User: The target is a DUF3658 domain-containing protein from an unclassified Acidovorax: MSRTKTSDFQLHEDIRCVGGESDNQEPDGPLSAGQQARIEALSQRQVAAADDALMSAAAPHWQKVARLVAEVMTSNWPNKPSGIADVYYAQRVDLLVQKGILEAQGDLRRMRFSEVRLAISQKPT

The starting design is a 66-residue minibinder: MSLVDYFFNNPDFLEALLSKASGMSLPEVERLARDFADDFGASEEDKPKFVKFLLYLRRRRRREQA

Predicted starting complex, target first:
């Protein structure tokens, strides 16, 4: 059997077969060495611009991380780097959660199965 | 994995691209597709294939919304 299976897609819209999702919820990535090198070469300005884009696209309601990342990758914003993979943006989302800018639920290593929203950071007291 | 395999497993990215492409001219769609393929490190050989794929899906999406 060939290694390069013709997986352009399947005519599996008829997958009434039991089993449902077959992906087993694998974690995102990993990044290739080339992808990692491009990330490591980003300037501070480019990193800040990506974080700003994520914060600007985030909403006060829960949304899937993959949806947020997709919006950022398909829009134009100042200092947007070229050639940067989706996993990078998911890593930045995790950092924004760690900083308390976003709230999260689910496993942030799986952007298709986790959600974020803008944190309610104006907590009085 | 190929970009087609990627989209099969990542419908949110497909939806984001198609949502934007629906309102664009065909040259703008080609640019969007090439830029996105660059983000995933696609070869110059694979970019035209992805452009054709996105154009096909855009046409199908527009018929579904008619």
């Amino acid at each position: 059997m060939s290694r390069t299976k013709t997986s352009d897609f399947q005519l599996h819209e008829d997958i009434r077969c039991v089993g449902g999702e077959s992906d087993n919820q694998e974690p995102d990535g990993p990044l290739s060495a080339g992808q990692q090198a491009r990330i490591e070469a980003l300037s501070q300005r480019q990193v800040a611009a990506a974080d700003d884009a994520l914060m600007s696209a985030a909403a006060p309601h829960w949304q899937k991380v993959a949806r947020l990342v997709a919006e950022v990758m398909t829009s134009n914003w100042p200092n947007k780097p070229s050639g940067i993979a989706d996993v990078y943006y998911a890593q930045r989302v995790d950092l924004l959660v760690q900083k308390g800018i976003l709230e999260a639920q689910g496993d942030l290593r799986r952007m298709r199965f986790s959600e974020v929203r803008l944190a309610i950071s104006q907590k009085p007291t | 994995m190929s970009l087609v395999d990627y989209f099969f497993n990542n419908p949110d990215f497909l939806e984001a691209l198609l949502s934007k492409a629906s309102g664009m001219s065909l040259p703008e769609v080609e640019r969007l597709a090439r830029d996105f393929a660059d983000d995933f490190g696609a070869s110059e050989e694979d970019k035209p294939k992805f452009v054709k794929f996105l154009l096909y899906l855009r046409r199908r999406r527009r018929r579904e919304q008619a």

Where do they meet?

Advisor: The site centres on the target helix bearing R67, A70, E71, M73 and T74, together with K64, R112 and the stretch from G83 to D86. Binder helix 2 lays F13, A16 and L17 against that helix, while its D12 and K20 form salt bridges with target K64 and E71. From binder helix 3, F36, D39 and F40 gather around target M73. All structures and binding effects here are computed predictions, not laboratory measurements.

User: What does E15D+A16V do to the binder?

Advisor: Predicted affinity is higher, so this variant becomes the working design. In helix 2, E15 has no stable partner, whereas D15 forms a salt bridge with target R67. V16 keeps alanine's contact with target A70 and also reaches R67. The binder shifts, with K20 gaining hydrogen bonds to target T74 and the E71 backbone, and L17 slipping off T74. Charge pairing and fuller packing could both help, but this variant cannot separate them.

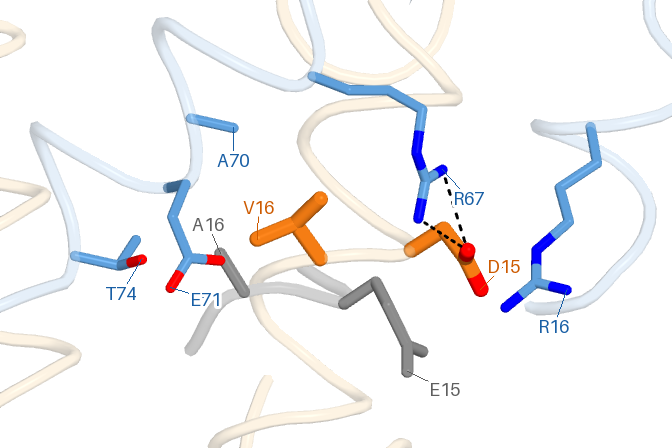
E15D+A16V near target R67 and A70, with old side chains gray, new ones orange and target residues blue. Here and below, any dashes link polar atoms that lie close in one sampled model; the description keeps to bonds found in a majority of the models.

User: What about F13M on top of that?

Advisor: It gives higher predicted affinity and is carried forward. In helix 2, F13 rests against target A70 and M73; after a shift in pose, M13 rests against A70 and D86. A flexible hydrophobic chain may fit this surface more easily than a rigid ring.

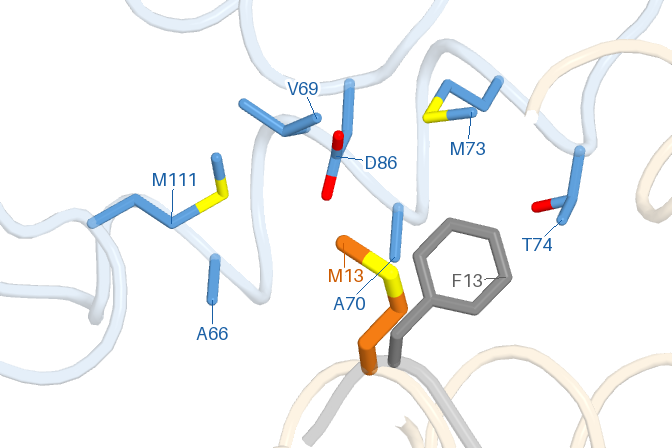
F13M among target A70, M73 and D86.

User: And D39K?

Advisor: Predicted affinity is far lower, so D39 stays. This helix 3 aspartate lies against target M73 and I84 and hydrogen-bonds to the backbone of the G83 to A85 loop. Lysine lies along target K80, P81 and S82 instead, bonding to G83 and I84 only through its own backbone. The loop probably favors a short carboxylate that can accept hydrogen bonds, which lysine's charged amine cannot do.

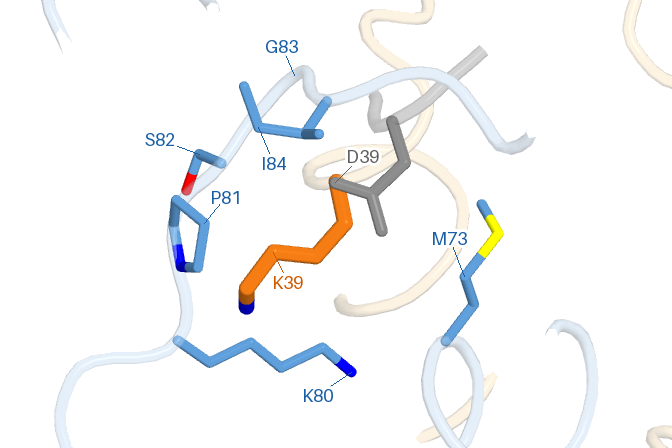
D39K beside target M73 and the K80 to I84 loop.

User: How does L17T fare?

Advisor: Predicted affinity is about the same, and the swap is not kept. L17 in helix 2 only grazes target T74. Threonine sits against it, but binder K20 loses its hydrogen bond to the T74 backbone, so the changes may offset each other.

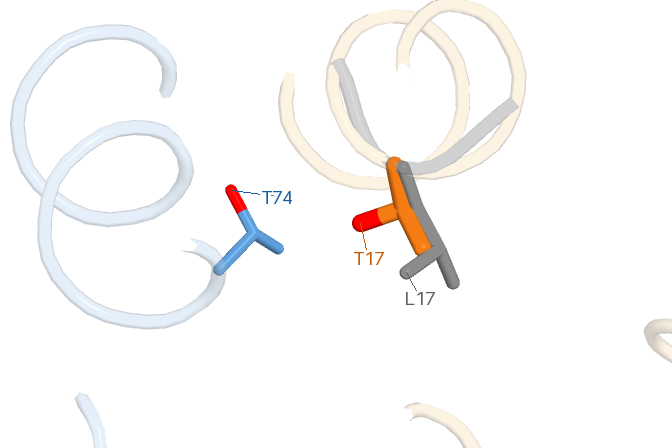
L17T next to target T74.

User: What happens with V16I+F36A?

Advisor: This variant has much lower predicted affinity and is dropped. In the working design, V16 covers target R67 and A70, and F36 covers target M73 and T74. The variant cannot be placed reliably, so its contacts are unknown. Isoleucine might crowd helix 2, or alanine might leave a gap under helix 3.

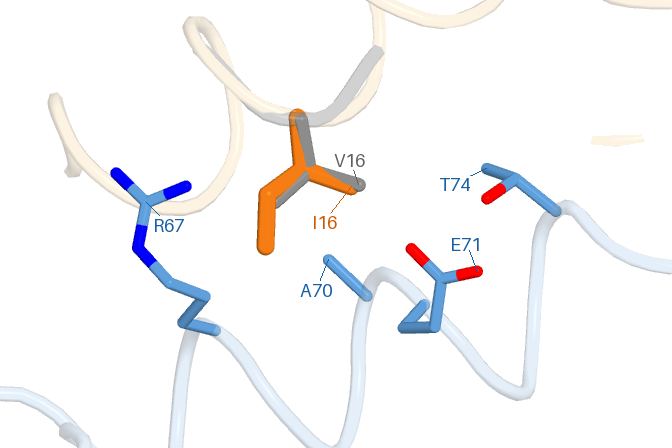
V16I near target R67 and A70, with the variant laid onto the earlier design's pose.

User: Does Y6F change anything?

Advisor: It leaves predicted affinity essentially level, and Y6 stays. Removing the hydroxyl from this helix 1 residue costs its hydrogen bond to target D86, while binder M13 gains contact with target A66 as the pose shifts. That hydrogen bond appears dispensable.

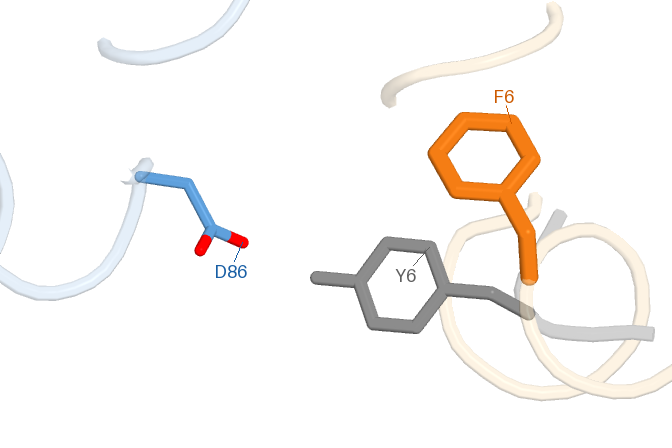
Y6F near target D86.

User: And D12E?

Advisor: Predicted affinity is lower, so D12 remains. From helix 2, aspartate forms salt bridges with target K64 and R67. Glutamate keeps the K64 bridge but merely lies against R67 in a shifted pose. With the charge unchanged, the likely cause is length: the shorter chain seems to place its carboxylate better between these partners.

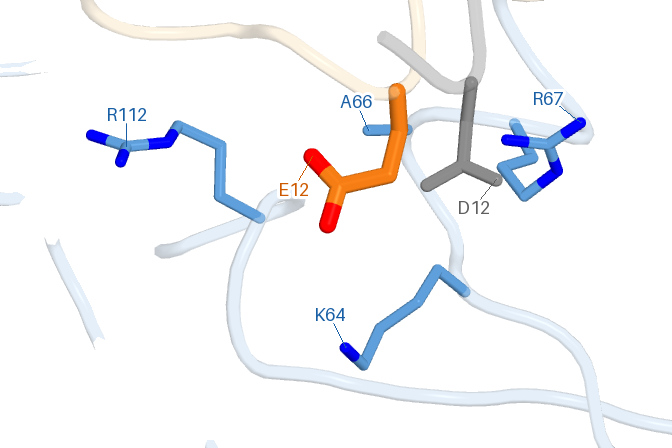
D12E near target K64 and R67.

User: What about Y6F+A33V?

Advisor: The pair has lower predicted affinity and is set aside. F6 only brushes target D86, where tyrosine makes a hydrogen bond, and position 33 in helix 3 has no lasting target contact either way. The binder moves, losing bonds from K20 and D39 to the target backbone at E71 and A85. Since Y6F alone is neutral, A33V or the combination seems responsible, perhaps by altering how the binder's helices pack.

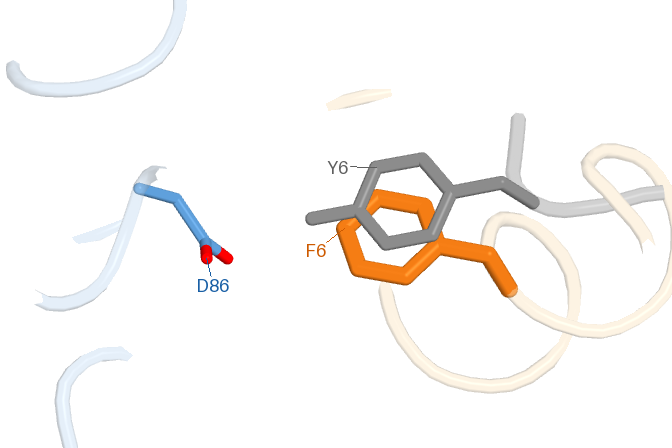
Y6F beside target D86.

User: What does V16D do?

Advisor: Predicted affinity is far lower, and valine stays. V16 sits against target R67 and A70, while the variant has no dependable placement. Although R67 is positive, burying a carboxylate against the methyl group of A70 probably costs more than any charge pairing returns.

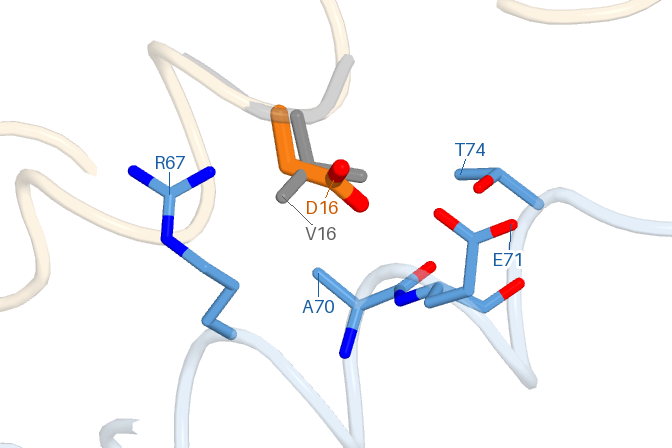
V16D near target R67, A70 and E71, with the variant laid onto the earlier design's pose.

User: And D38A?

Advisor: There is little change in predicted affinity, so the working design stands. D38 in helix 3 skims target R38 and G83, and alanine skims only G83. Unlike neighbouring binder D39, this aspartate seems to contribute little.

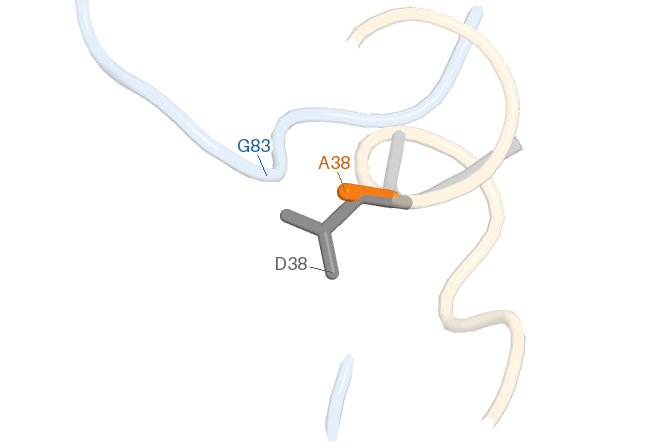
D38A near target G83.

User: How does K20H+F40A compare?

Advisor: Its predicted affinity is lower, and neither swap is kept. Histidine still hydrogen-bonds to target E71 and T74 but lacks lysine's salt bridge to E71. In helix 3, alanine gives up F40's packing against target M73 and D86 and just grazes Q35. Either loss could matter, and a new salt bridge from binder D38 to target R38 apparently does not compensate.

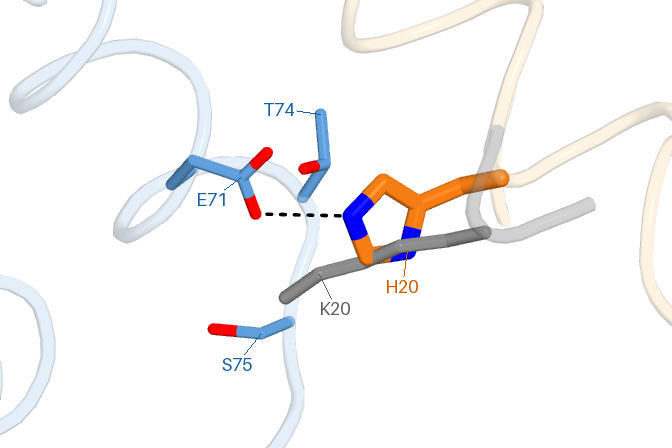
K20H beside target E71, T74 and S75.

User: What about D12M+D15E?

Advisor: Predicted affinity comes out much lower, so both aspartates stay. M12 lies against target A66 and R67 but cannot replace the salt bridges to K64 and R67. E15 hardly meets R67, with which D15 forms a bridge. The binder also shifts. Losing the charge pairing at this positive patch is a plausible cause, though each swap's share is unknown.

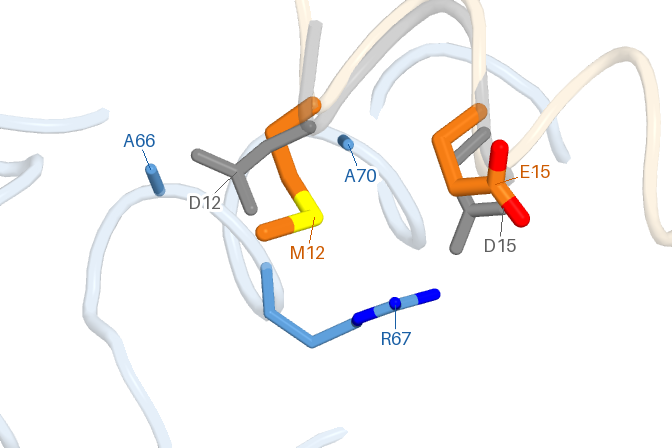
D12M+D15E near target A66, R67 and A70, with the old binder laid onto the new pose.

User: And N9Q?

Advisor: Predicted affinity holds roughly steady, and N9 is retained. Either residue at this helix 1 position makes a backbone hydrogen bond with target R112, which may explain why the extra length matters little.

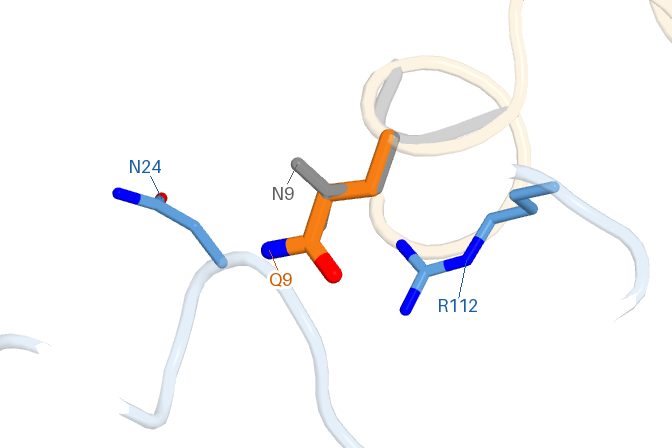
N9Q near target N24 and R112.

User: What comes of Y6L+K20Q?

Advisor: Far lower predicted affinity, so the variant is discarded. Its position on the target is too uncertain to read contacts from. Chemically, leucine cannot make Y6's side-chain hydrogen bond to target D86, nor glutamine K20's salt bridge to target E71. The neutral Y6F result suggests the trouble is losing the ring, the lysine or both, rather than the hydroxyl.

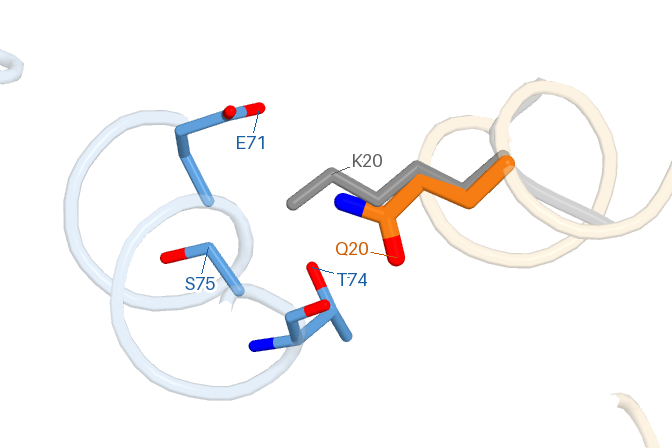
K20Q near target E71 and T74, with the variant laid onto the earlier design's pose.

User: What about F36L?

Advisor: Predicted affinity is higher, and L36 joins the working design. Leucine meets target M73 and T74 just as phenylalanine does, while binder K20 loses its bond to the T74 backbone. These contacts do not explain the gain, though a smaller hydrophobic side chain may seat helix 3 more comfortably.

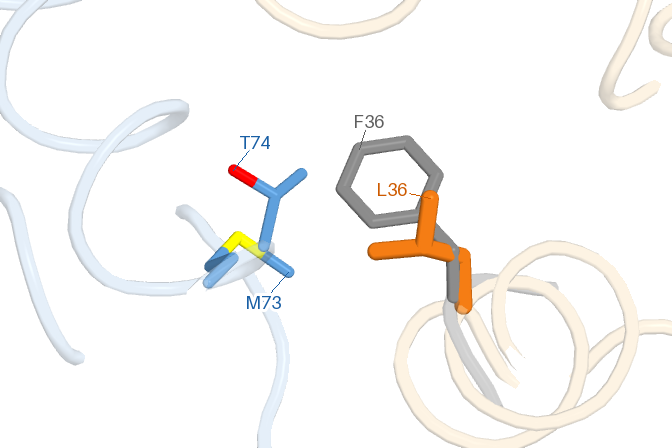
F36L against target M73 and T74, with the old binder laid onto the new pose.

User: And R60E?

Advisor: The charge reversal leaves predicted affinity about the same and is not adopted. Position 60 is in helix 4, where neither residue makes a consistent contact with the target.

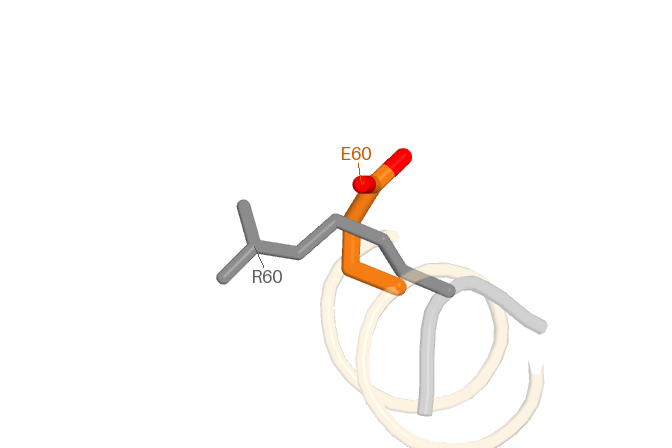
R60E, with no target residue close enough to be drawn.

User: How does L32H fare?

Advisor: Predicted affinity is much lower, so leucine stays. L32 in helix 3 rests on target T74, whereas histidine hydrogen-bonds to that residue's backbone. The pose shifts, with binder K20 regaining its bond to the T74 backbone and D39 losing its bond to the backbone of target I84. The added polar contacts seem a poor substitute for leucine's packing.

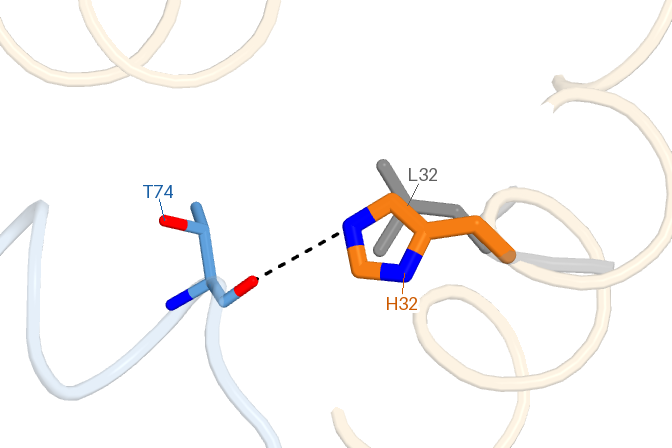
L32H beside target T74, with the old binder laid onto the new pose.

User: What does F8Q do?

Advisor: Predicted affinity hardly moves, and F8 remains. Neither side chain at this helix 1 position steadily engages the target, which fits that result.

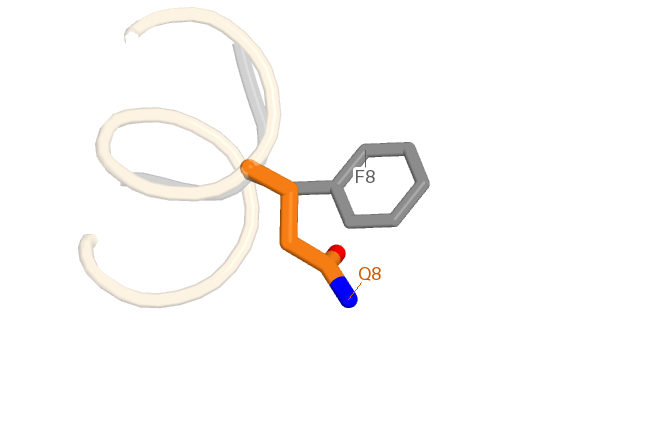
F8Q, with no target residue near enough to be shown.

User: And K20E?

Advisor: This swap gives lower predicted affinity and is rejected. Glutamate still lies against target T74 but loses lysine's salt bridge to E71 and hydrogen bonds to T74 and the E71 backbone. Binder L36 also loses touch with T74. Repulsion from the negative E71 probably adds to the cost.

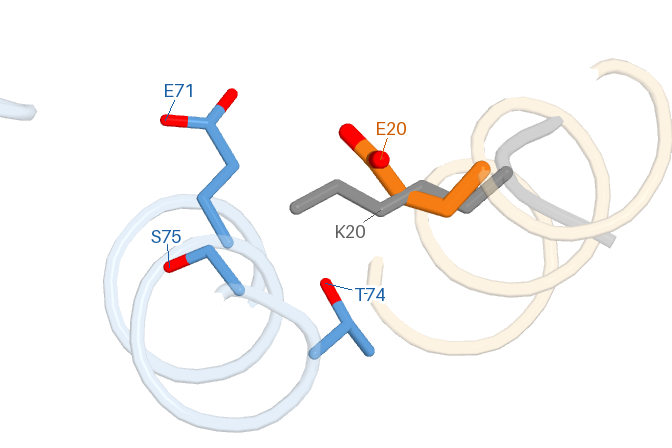
K20E near target E71, T74 and S75.

User: Which design is best overall?

Advisor: The one carrying F13M+E15D+A16V+F36L, with far higher predicted affinity than the start and a confidently modelled interface: MSLVDYFFNNPDMLDVLLSKASGMSLPEVERLARDLADDFGASEEDKPKFVKFLLYLRRRRRREQA

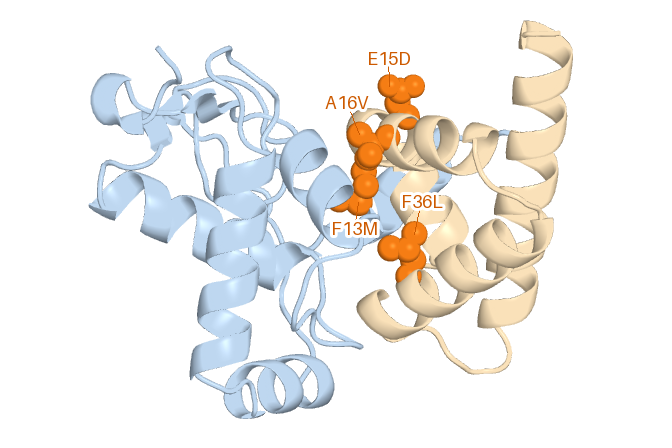
The final complex, with the target pale blue, the binder pale orange and side chains that differ from the start as orange spheres.

User: So what does this target want from a binder?

Advisor: The predictions favor hydrophobic packing along target A70, M73 and T74, bordered by well-placed charges. On binder helix 2, that means flexible M13 and compact V16, short acidic D12 and D15 facing the target's K64 and R67 patch, and positive K20 facing target E71. On helix 3, they favor leucines at 32 and 36, and D39 to bond with the target's G83 to A85 backbone. F40 seems worth keeping, though like D15 it is only ever changed alongside another residue.

The predictions disfavor a negative charge at binder position 16 or 20, lysine at 39, histidine at 32 and a longer acid at 12. Paired swaps also counsel caution about alanine at 36 or 40 and valine at 33. Y6F, F8Q, N9Q, L17T, D38A and R60E each leave predicted affinity about level, suggesting more freedom at those positions.